Q: The target is a DUF488 family protein from Methanobacterium.

Target sequence: MSYLMIKIKHVAQIPEKEDGFRILVDRPWPPQLSADSIKIDCWYKDLAPTKDLDIWFSKNRQKENEFKEKYHQELKNKKKLIDQIKFLERVKKTLTLIYISDEEINTIHYLKDFLDAKSRIIRKAPGRVHGS

Starting nanobody binder, numbered sequentially: QVQLVESGGGLVQAGGSLRLSCAASGLTFSDYAMGWFRQAPGKEREFVAAIFDDGDTLYADSVKGRFTISRDNSKNTQYLQMNSLKPEDTAVYYCAARTFFIFLRPEGYDYWGQGTQVTVSS

The two are predicted to dock like this:
């Protein structure tokens, strides 16, 4: 059985063959990207939080759980985008989400959480099934 | 039906300029990222530049600083301004379109034009 894998890397980390398909998700300010220098296969910036949500979070930095829920709600409204990245995952088997700013590391993990929840049934440990 | 039609190609001396246009019909242009690829004889089709629906851009290293991609959503048209042209820029240039994000490989684009020839003489 093939397993689907979503990895996370900072843009400065060394690209590896095992990264599979490399996707830039960050919305850099301002974007001055060179395709060759960052070794990405595509730039999927519209999966990043909206500008309005980023502004809200800049004023509400301690509200991480609320940010995560608002971000996941934005992603629910982007079904076509999500369907396309899920298709890429099935075809490529491994996707690596690339981020640029260290301030965005939690955000990229929240994106991974959302995508993982759409992909598979999480199997409970046998003891937990009996103990619930 | 979706159509992408390139224009503006031709013969130009090294150091010269050309402006390519790609007019789109049969799609909601503002929903699409637009791109340019090129193919020289005996080579694979390669990424040149792309522009998101909101105007953000990405360039190949070989053209960065010399080429400028832009779009006019009111005219359903994207443009590639090519300055400081070199013989190495000689290729057929293709307009391409896809929704939502930019691919750096040709396989990621849904729609293609028929191409326009650019020839840069030394």
């Amino acid at each position: 059985m093939s397993y689907l894998m979503i990895k996370i890397k900072h843009v400065a980390q060394i690209p590896e063959k095992e990264d599979g398909f490399r996707i830039l998700v960050d919305r850099p300010w301002p974007p001055q990207l060179s395709a060759d220098s960052i070794k990405i296969d595509c730039w999927y910036k519209d999966l990043a939080p909206t500008k309005d949500l980023d502004i809200w979070f800049s004023k509400n930095r301690q509200k991480e759980n609320e940010f995560k829920e608002k971000y996941h709600q934005e992603l629910k409204n982007k079904k076509k985008l999500i369907d396309q990245i899920k298709f890429l995952e099935r075809v490529k088997k491994t996707l690596t989400l690339i981020y640029i700013s260290d301030e965005e590391i939690n955000t990229i993990h929240y994106l991974k959480d959302f995508l993982d929840a759409k992909s598979r049934i999480i199997r409970k440990a046998p003891g937990r099934v009996h103990g619930s | 039906q979706v159509q992408l039609v390139e224009s503006g190609g031709g013969l130009v001396q090294a150091g010269g300029s050309l402006r390519l246009s790609c007019a789109a019909s049969g799609l909601t242009f503002s929903d699409y990222a637009m791109g340019w690829f090129r193919q020289a004889p005996g080579k694979e089709r390669e990424f040149v530049a792309a522009i998101f629906d909101d105007g953000d851009t990405l360039y190949a290293d070989s053209v960065k600083g010399r080429f400028t991609i832009s779009r006019d959503n009111s005219k359903n048209t994207q443009y590639l301004q090519m300055n400081s042209l070199k013989p190495e820029d000689t290729a057929v240039y293709y307009c391409a379109a896809r929704t939502f994000f930019i691919f750096l490989r040709p396989e990621g684009y849904d729609y293609w034009g028929q191409g326009t020839q650019v020839t840069v003489s030394s």

A: Every structure and effect on binding described here comes from computation, not from experiment.

Q: Does the variant with binder substitutions Asp54Ile, Leu58Phe, Arg98Tyr and Phe100His lose affinity for the target?

A: Yes, it is predicted to lose affinity, so the starting design remains the incumbent, the best so far. In that design's CDR2 loop, Asp54 forms a salt bridge with target Lys45, and Leu58 rests against target Leu33, Ser34, Ala35 and Trp43. In CDR3, Arg98 hydrogen-bonds to target Gln84, and Phe100 lies against target Lys80, Leu81 and Gln84. The variant cannot be placed reliably, and no single substitution can be blamed.

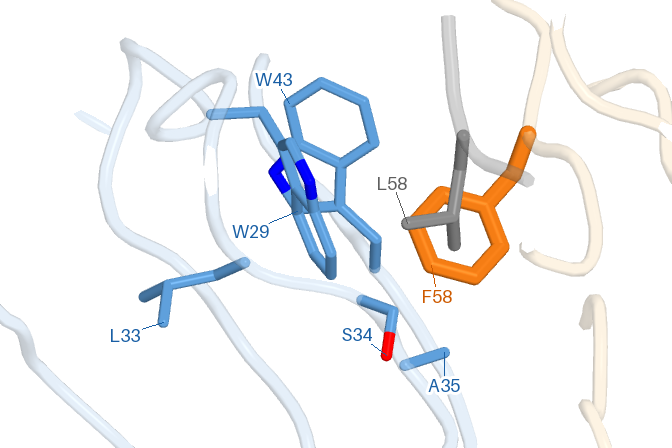
Leu58Phe beside target Trp29, Leu33, Ser34, Ala35 and Trp43, with the old side chain gray, the new one orange and target residues blue. Here and below, any dashes link polar atoms that lie close in one sampled model; a bond that most other predictions lack is treated as absent in the text.

Q: Does Thr99Ile tend to improve or spoil binding?

A: It is predicted to improve it, and this variant becomes the incumbent. Threonine at this CDR3 position only grazes target Gln84, whereas the larger, nonpolar isoleucine packs against it. That closer fit may help, though the contacts may not tell the whole story: hydrogen bonds from binder Tyr59 and Lys64 to the target backbone at Ala35 and Gln32, respectively, disappear.

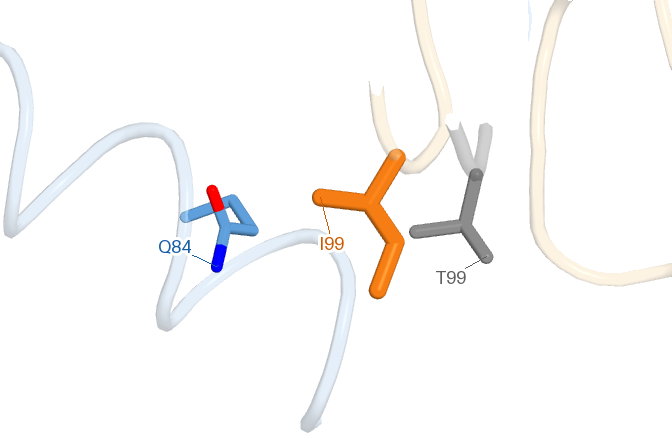
Thr99Ile beside target Gln84.

Q: Explain what Arg98Ser does to binding.

A: It impairs predicted binding, so Arg98 stays. The long arginine reaches a target helix to hydrogen-bond with Gln84, while serine makes no consistent contact, probably because it is too short. Binder Phe100 also loses its packing against Gln84.

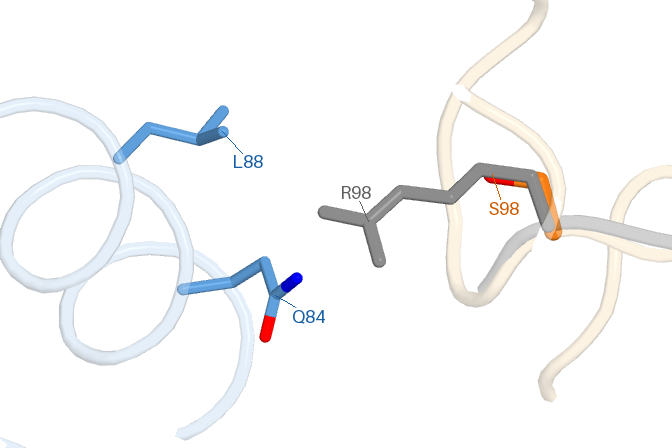
Arg98Ser with target Gln84 and Leu88.

Q: Is Phe100Tyr likely to be harmful to binding?

A: No, it is predicted to be about neutral, and the incumbent stands. Tyrosine keeps the aromatic ring and lies against the same target residues, Lys80, Leu81 and Gln84. Its hydroxyl brings no evident benefit, and binder Phe101 loses contact with target Leu88 at little apparent cost.

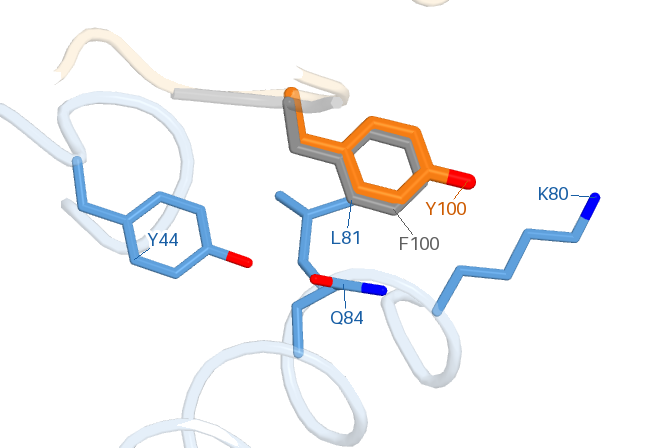
Phe100Tyr with target Tyr44, Lys80, Leu81 and Gln84.

Q: After Ile99Glu, does the nanobody bind more or less avidly?

A: Apparently neither; predicted binding is about the same, and Ile99 stays. Glutamate only brushes target Gln84, much as threonine did. Since giving up isoleucine's packing costs so little, that contact alone does not explain the earlier gain.

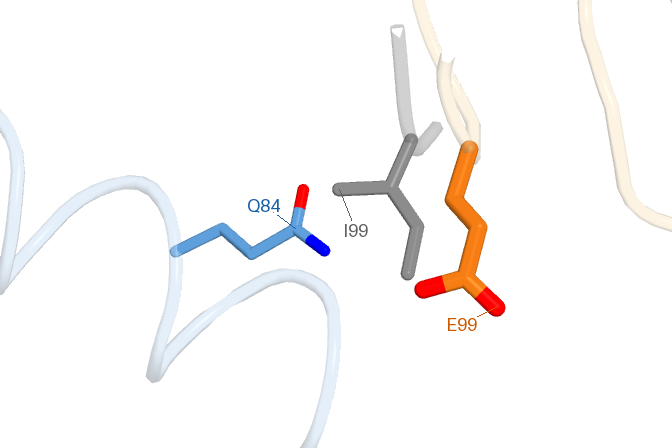
Ile99Glu beside target Gln84.

Q: What consequence do Leu58Gly, Arg98Asp, Phe100Ser and Phe101Met together have for binding?

A: Predicted binding becomes much weaker, and the variant is dropped. Its position on the target is uncertain. The substitutions remove the leucine lying against target Trp29, Ala35 and Trp43, the arginine bonded to target Gln84, and both CDR3 rings, including that of Phe101 against target Cys42, Tyr44 and Leu88. Shortening Arg98 was unfavorable before and may contribute, but the effects cannot be separated.

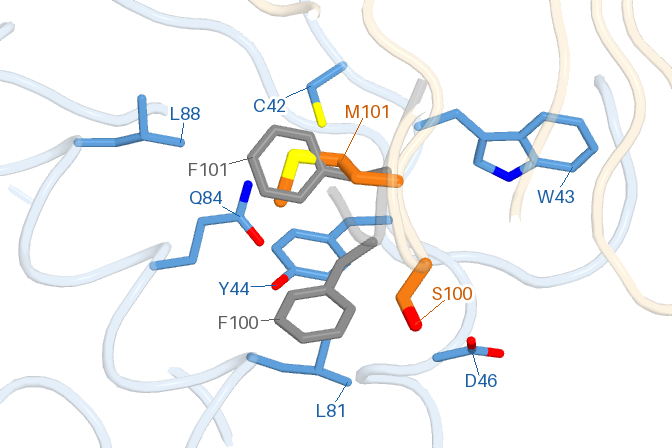
Phe101Met and Phe100Ser with target Cys42, Trp43, Tyr44, Asp46, Leu81, Gln84 and Leu88.

Q: Does the variant with Phe52Leu, Asp54Asn, Phe100Tyr and Phe101Tyr lose affinity?

A: Yes, the predicted loss is large, and the incumbent is kept. No dependable binding arrangement emerges. Leucine replaces the CDR2 ring resting on target Trp43 and Lys45, asparagine removes a charge paired with Lys45, and both CDR3 rings gain hydroxyls. Phe100Tyr was neutral alone, which points to the other substitutions or to the combination.

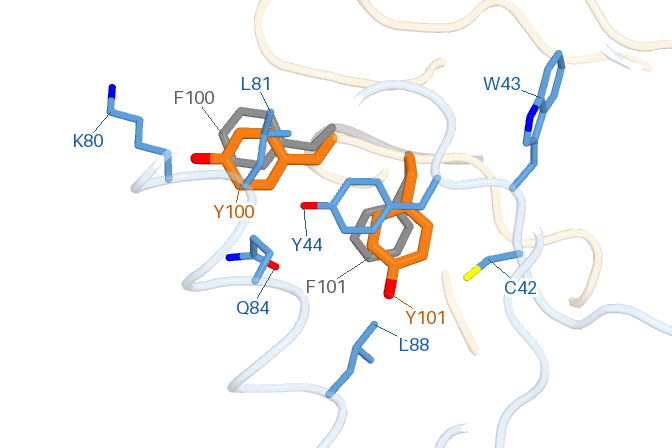
Phe101Tyr and Phe100Tyr, with the variant laid onto the earlier design's pose, near target Cys42, Trp43, Tyr44, Lys80, Leu81, Gln84 and Leu88.

Q: Do Asp56Thr, Leu58Ile, Phe100Tyr and Arg105Gln together improve or spoil binding?

A: They are predicted to spoil it badly, and none is carried forward. In the incumbent, Asp56 forms a salt bridge with target Lys45, and Arg105 with target Asp41. Neutral replacements cannot keep those pairings, and isoleucine changes the branching at position 58. Without a trustworthy model of this complex, the cause remains open.

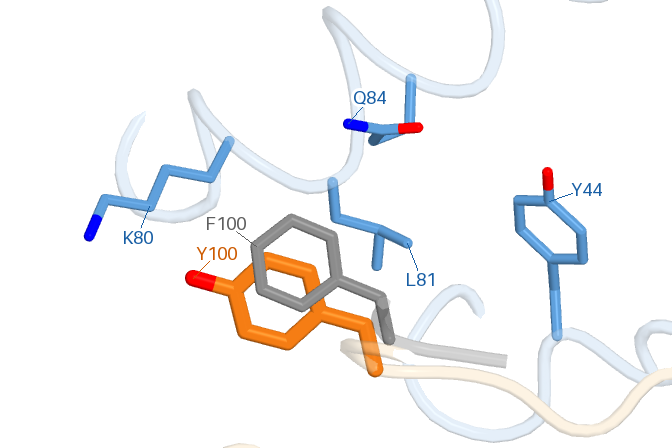
Phe100Tyr near target Tyr44, Lys80, Leu81 and Gln84.

Q: Explain what Phe52Glu does to binding.

A: It leaves predicted binding about unchanged, so Phe52 stays. The ring rests on target Trp43 and Lys45. Glutamate gives up Trp43 but keeps Lys45 and adds a salt bridge to it, while approaching the like charge of target Asp46. These gains and losses plausibly cancel. Elsewhere, binder framework residue Asp61 gains packing against target Ser34.

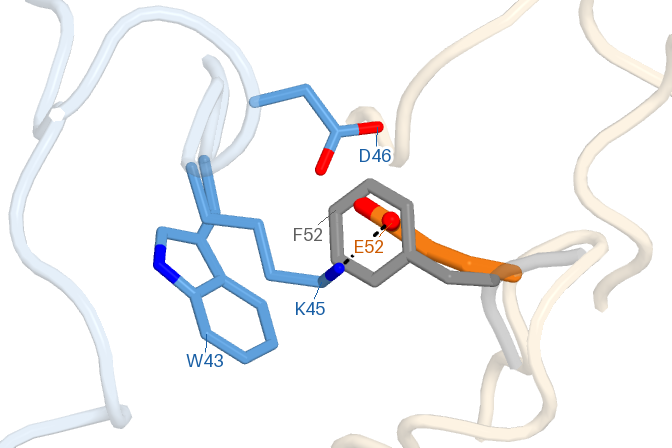
Phe52Glu with target Trp43, Lys45 and Asp46.

Q: Is Phe103Ile likely to be harmful?

A: No, it is likely neutral by prediction, and the incumbent is unchanged. This CDR3 phenylalanine touches target Phe21, Cys42 and Leu88, whereas isoleucine keeps only Cys42. Binder Asp61 also trades a backbone hydrogen bond with target Asp36 for packing against Ser34. A smaller hydrophobic side chain seems sufficient at position 103.

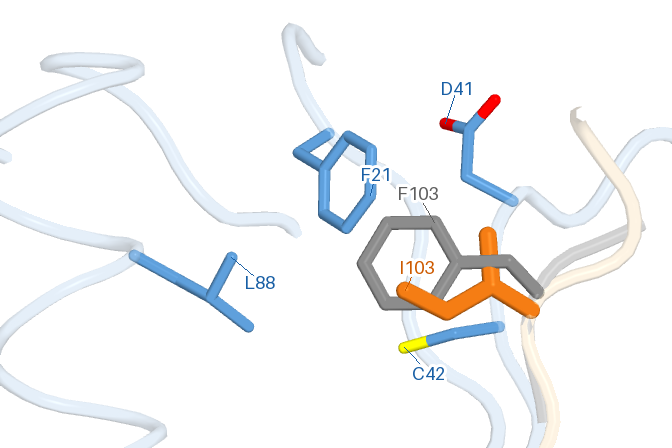
Phe103Ile with target Phe21, Asp41, Cys42 and Leu88.

Q: After Tyr59Thr, Ile99Glu, Phe100Tyr and Arg105Pro, does the nanobody bind more or less avidly?

A: Much more avidly, the prediction says, and all four enter the new incumbent. In CDR3, proline gives up arginine's salt bridge with target Asp41 and instead nestles against Asp41 and Phe21; its ring may also stiffen the loop. In CDR2, Tyr59 only skimmed target Ala35, and threonine makes no lasting contact. Glu99 grazes target Gln84, while Tyr100 keeps target Lys80 and Leu81 but leaves Gln84. Binder Asp61 loses its backbone hydrogen bond with target Asp36, and binder Phe101 loses target Leu88.

Ile99Glu and Phe100Tyr were each neutral alone, so Arg105Pro, Tyr59Thr or the combination may be responsible, but neither of those two is isolated.

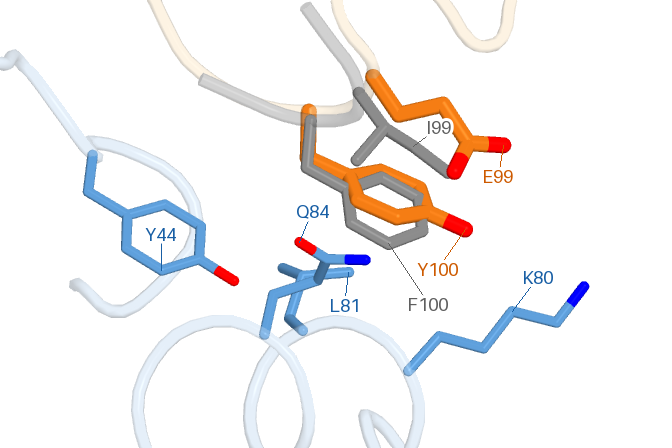
Phe100Tyr and Ile99Glu with target Tyr44, Lys80, Leu81 and Gln84.

Q: What consequence does Thr57Leu have for binding?

A: Essentially none is predicted, and Thr57 stays. Both residues make only glancing contact with target Trp43, so the extra hydrophobic surface in CDR2 seems to find little to cover. Binder Asp53 no longer sits near the like charge of target Asp46, with no clear benefit.

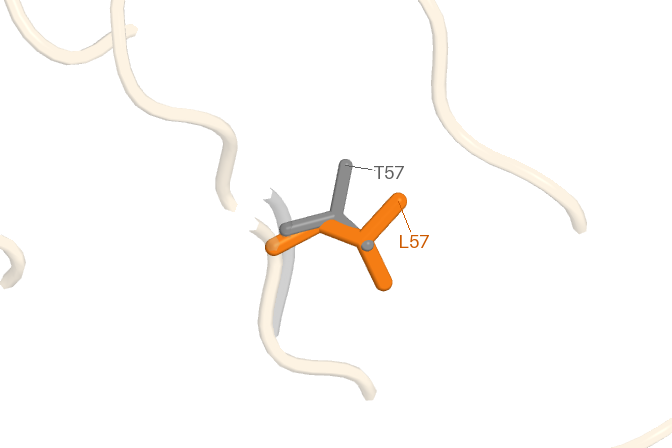
Thr57Leu, with no target residue close enough to be drawn.

Q: Does the Leu58Phe variant lose affinity?

A: Yes, a great deal of predicted affinity is lost, so Leu58 stays. Leucine fits against target Ala35 and Trp43. Phenylalanine touches both and reaches target Ile40 too, so the contacts alone do not explain the loss. The larger, rigid ring may fit this spot poorly: touching more of the target need not mean fitting it better.

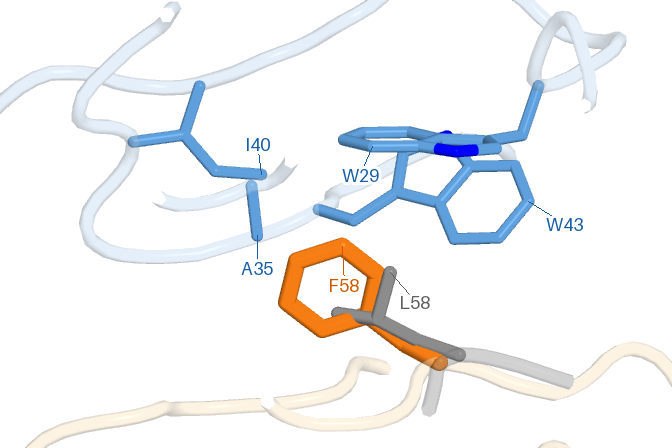
Leu58Phe with target Trp29, Ala35, Ile40 and Trp43.

Q: Do Asp56Ser, Phe101Glu, Leu104Phe and Pro105Ile together improve or spoil binding?

A: They are predicted to spoil it severely, and the incumbent stands. Serine cannot keep the salt bridge to target Lys45, and glutamate puts a charge where a ring lay against target Cys42, Tyr44 and Gln84. Phenylalanine enlarges CDR3's Leu104, which touches target Ala35 and Asp41 and bonds backbone to backbone with Asp41. The proline against target Phe21 also goes. The new contacts cannot be modelled reliably, so these are only possible causes.

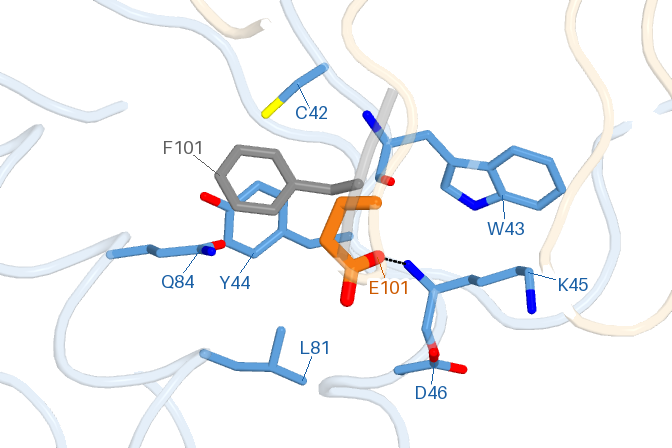
Phe101Glu with target Cys42, Trp43, Tyr44, Lys45, Asp46, Leu81 and Gln84.

Q: Explain what Asp54Gln, Phe101Leu, Leu104Ile and Pro105Phe do to binding.

A: Together they greatly impair predicted binding and are discarded. The nanobody finds no convincing placement. Glutamine removes a charge paired with target Lys45, and the other substitutions reshape the CDR3 stretch along target Asp41, Cys42 and Tyr44. Like the previous variant, this one alters both Leu104 and Pro105, hinting that their shapes matter without establishing it.

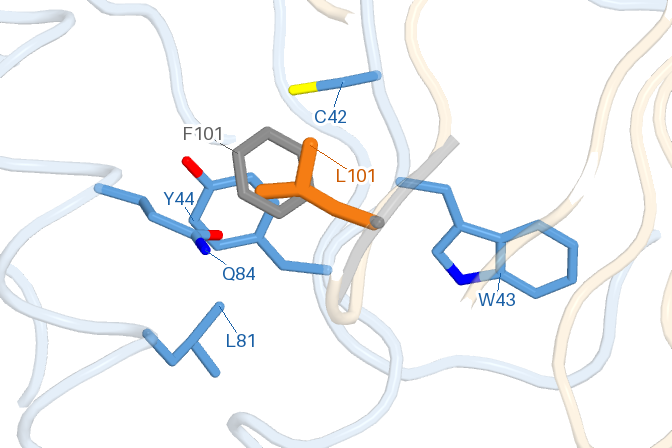
Phe101Leu with target Cys42, Trp43, Tyr44, Leu81 and Gln84.

Q: Is combining Phe52Asp, Phe101Trp, Ile102Trp and Leu104Trp likely to be harmful?

A: Yes, it is predicted to be very harmful, and the incumbent is retained. Binder Ile102 and Leu104 form backbone hydrogen bonds with target Trp43 and Asp41, respectively, which requires a close approach. Three tryptophans could crowd that stretch, while aspartate removes the ring against target Trp43 and Lys45. The complex is too uncertain to confirm either explanation.

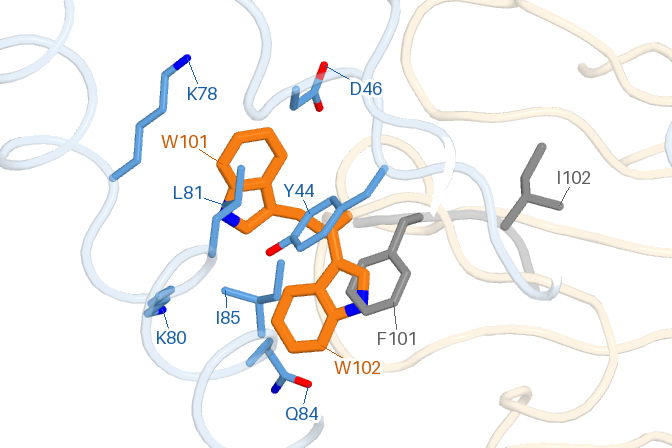
Phe101Trp and Ile102Trp, with the variant laid onto the earlier design's pose, near target Tyr44, Asp46, Lys78, Lys80, Leu81, Gln84 and Ile85.

Q: After Phe101Gly, does the nanobody bind more or less avidly?

A: Much more avidly, according to the prediction, making this the new incumbent. Phenylalanine lay against target Cys42, Tyr44 and Gln84, while glycine only brushes Trp43 and Tyr44. Its neighbors gain, however: binder Arg98 now hydrogen-bonds to target Tyr44, and binder Tyr100 and Phe103 both pack against it. Removing the ring, perhaps helped by glycine's flexibility, seems to let CDR3 close around Tyr44. Binder Asp53 also ceases to sit near target Asp46.

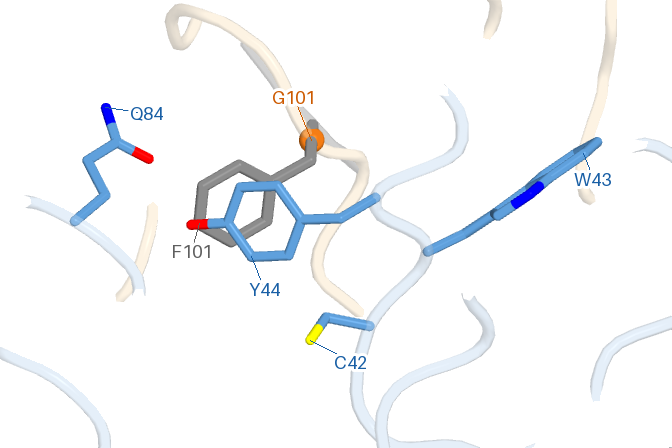
Phe101Gly with target Cys42, Trp43, Tyr44 and Gln84.

Q: Which design is best overall, and what does this target want from a binder?

A: The best carries Tyr59Thr, Thr99Glu, Phe100Tyr, Phe101Gly and Arg105Pro relative to the start. It has a confidently modelled interface and far better predicted binding.

Final sequence: QVQLVESGGGLVQAGGSLRLSCAASGLTFSDYAMGWFRQAPGKEREFVAAIFDDGDTLTADSVKGRFTISRDNSKNTQYLQMNSLKPEDTAVYYCAAREYGIFLPPEGYDYWGQGTQVTVSS

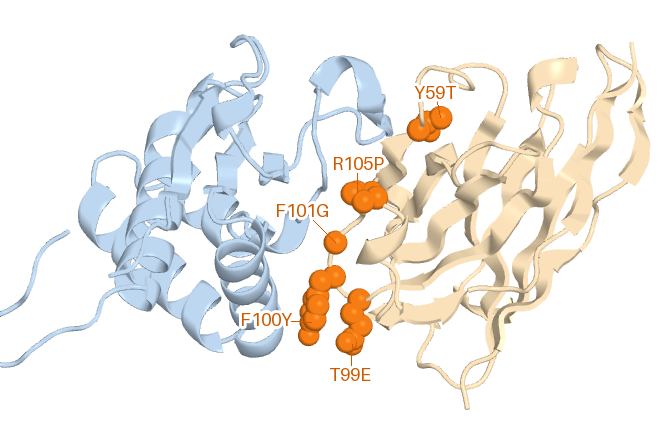
The whole final complex, with the target pale blue, the binder pale orange and side chains that differ from the start as orange spheres.

The predictions favor a CDR3 that follows the target's loop from Asp41 to Tyr44, held by backbone hydrogen bonds from binder Ile102 and Leu104. They favor glycine at 101, a long hydrogen-bond donor such as Arg98 reaching target Tyr44 and Gln84, an aromatic ring at 100 against target Lys80 and Leu81, and a hydrophobic residue at 103. Pro105 lies against target Phe21, though its individual contribution is unknown.

In CDR2, the favored design sets acidic Asp54 and Asp56 against target Lys45 and keeps leucine at 58 beside target Ala35. The backbone of binder Thr57 and Thr59 bonds along the target stretch from Pro31 to Ala35. Positions 52, 57 and 99 tolerate the quite different side chains tried singly.

The predictions argue most directly against phenylalanine at 58 or 101 and serine at 98. Removing the acids at 54 or 56, or enlarging 102 or 104, also looks risky, although that evidence comes only from combined substitutions.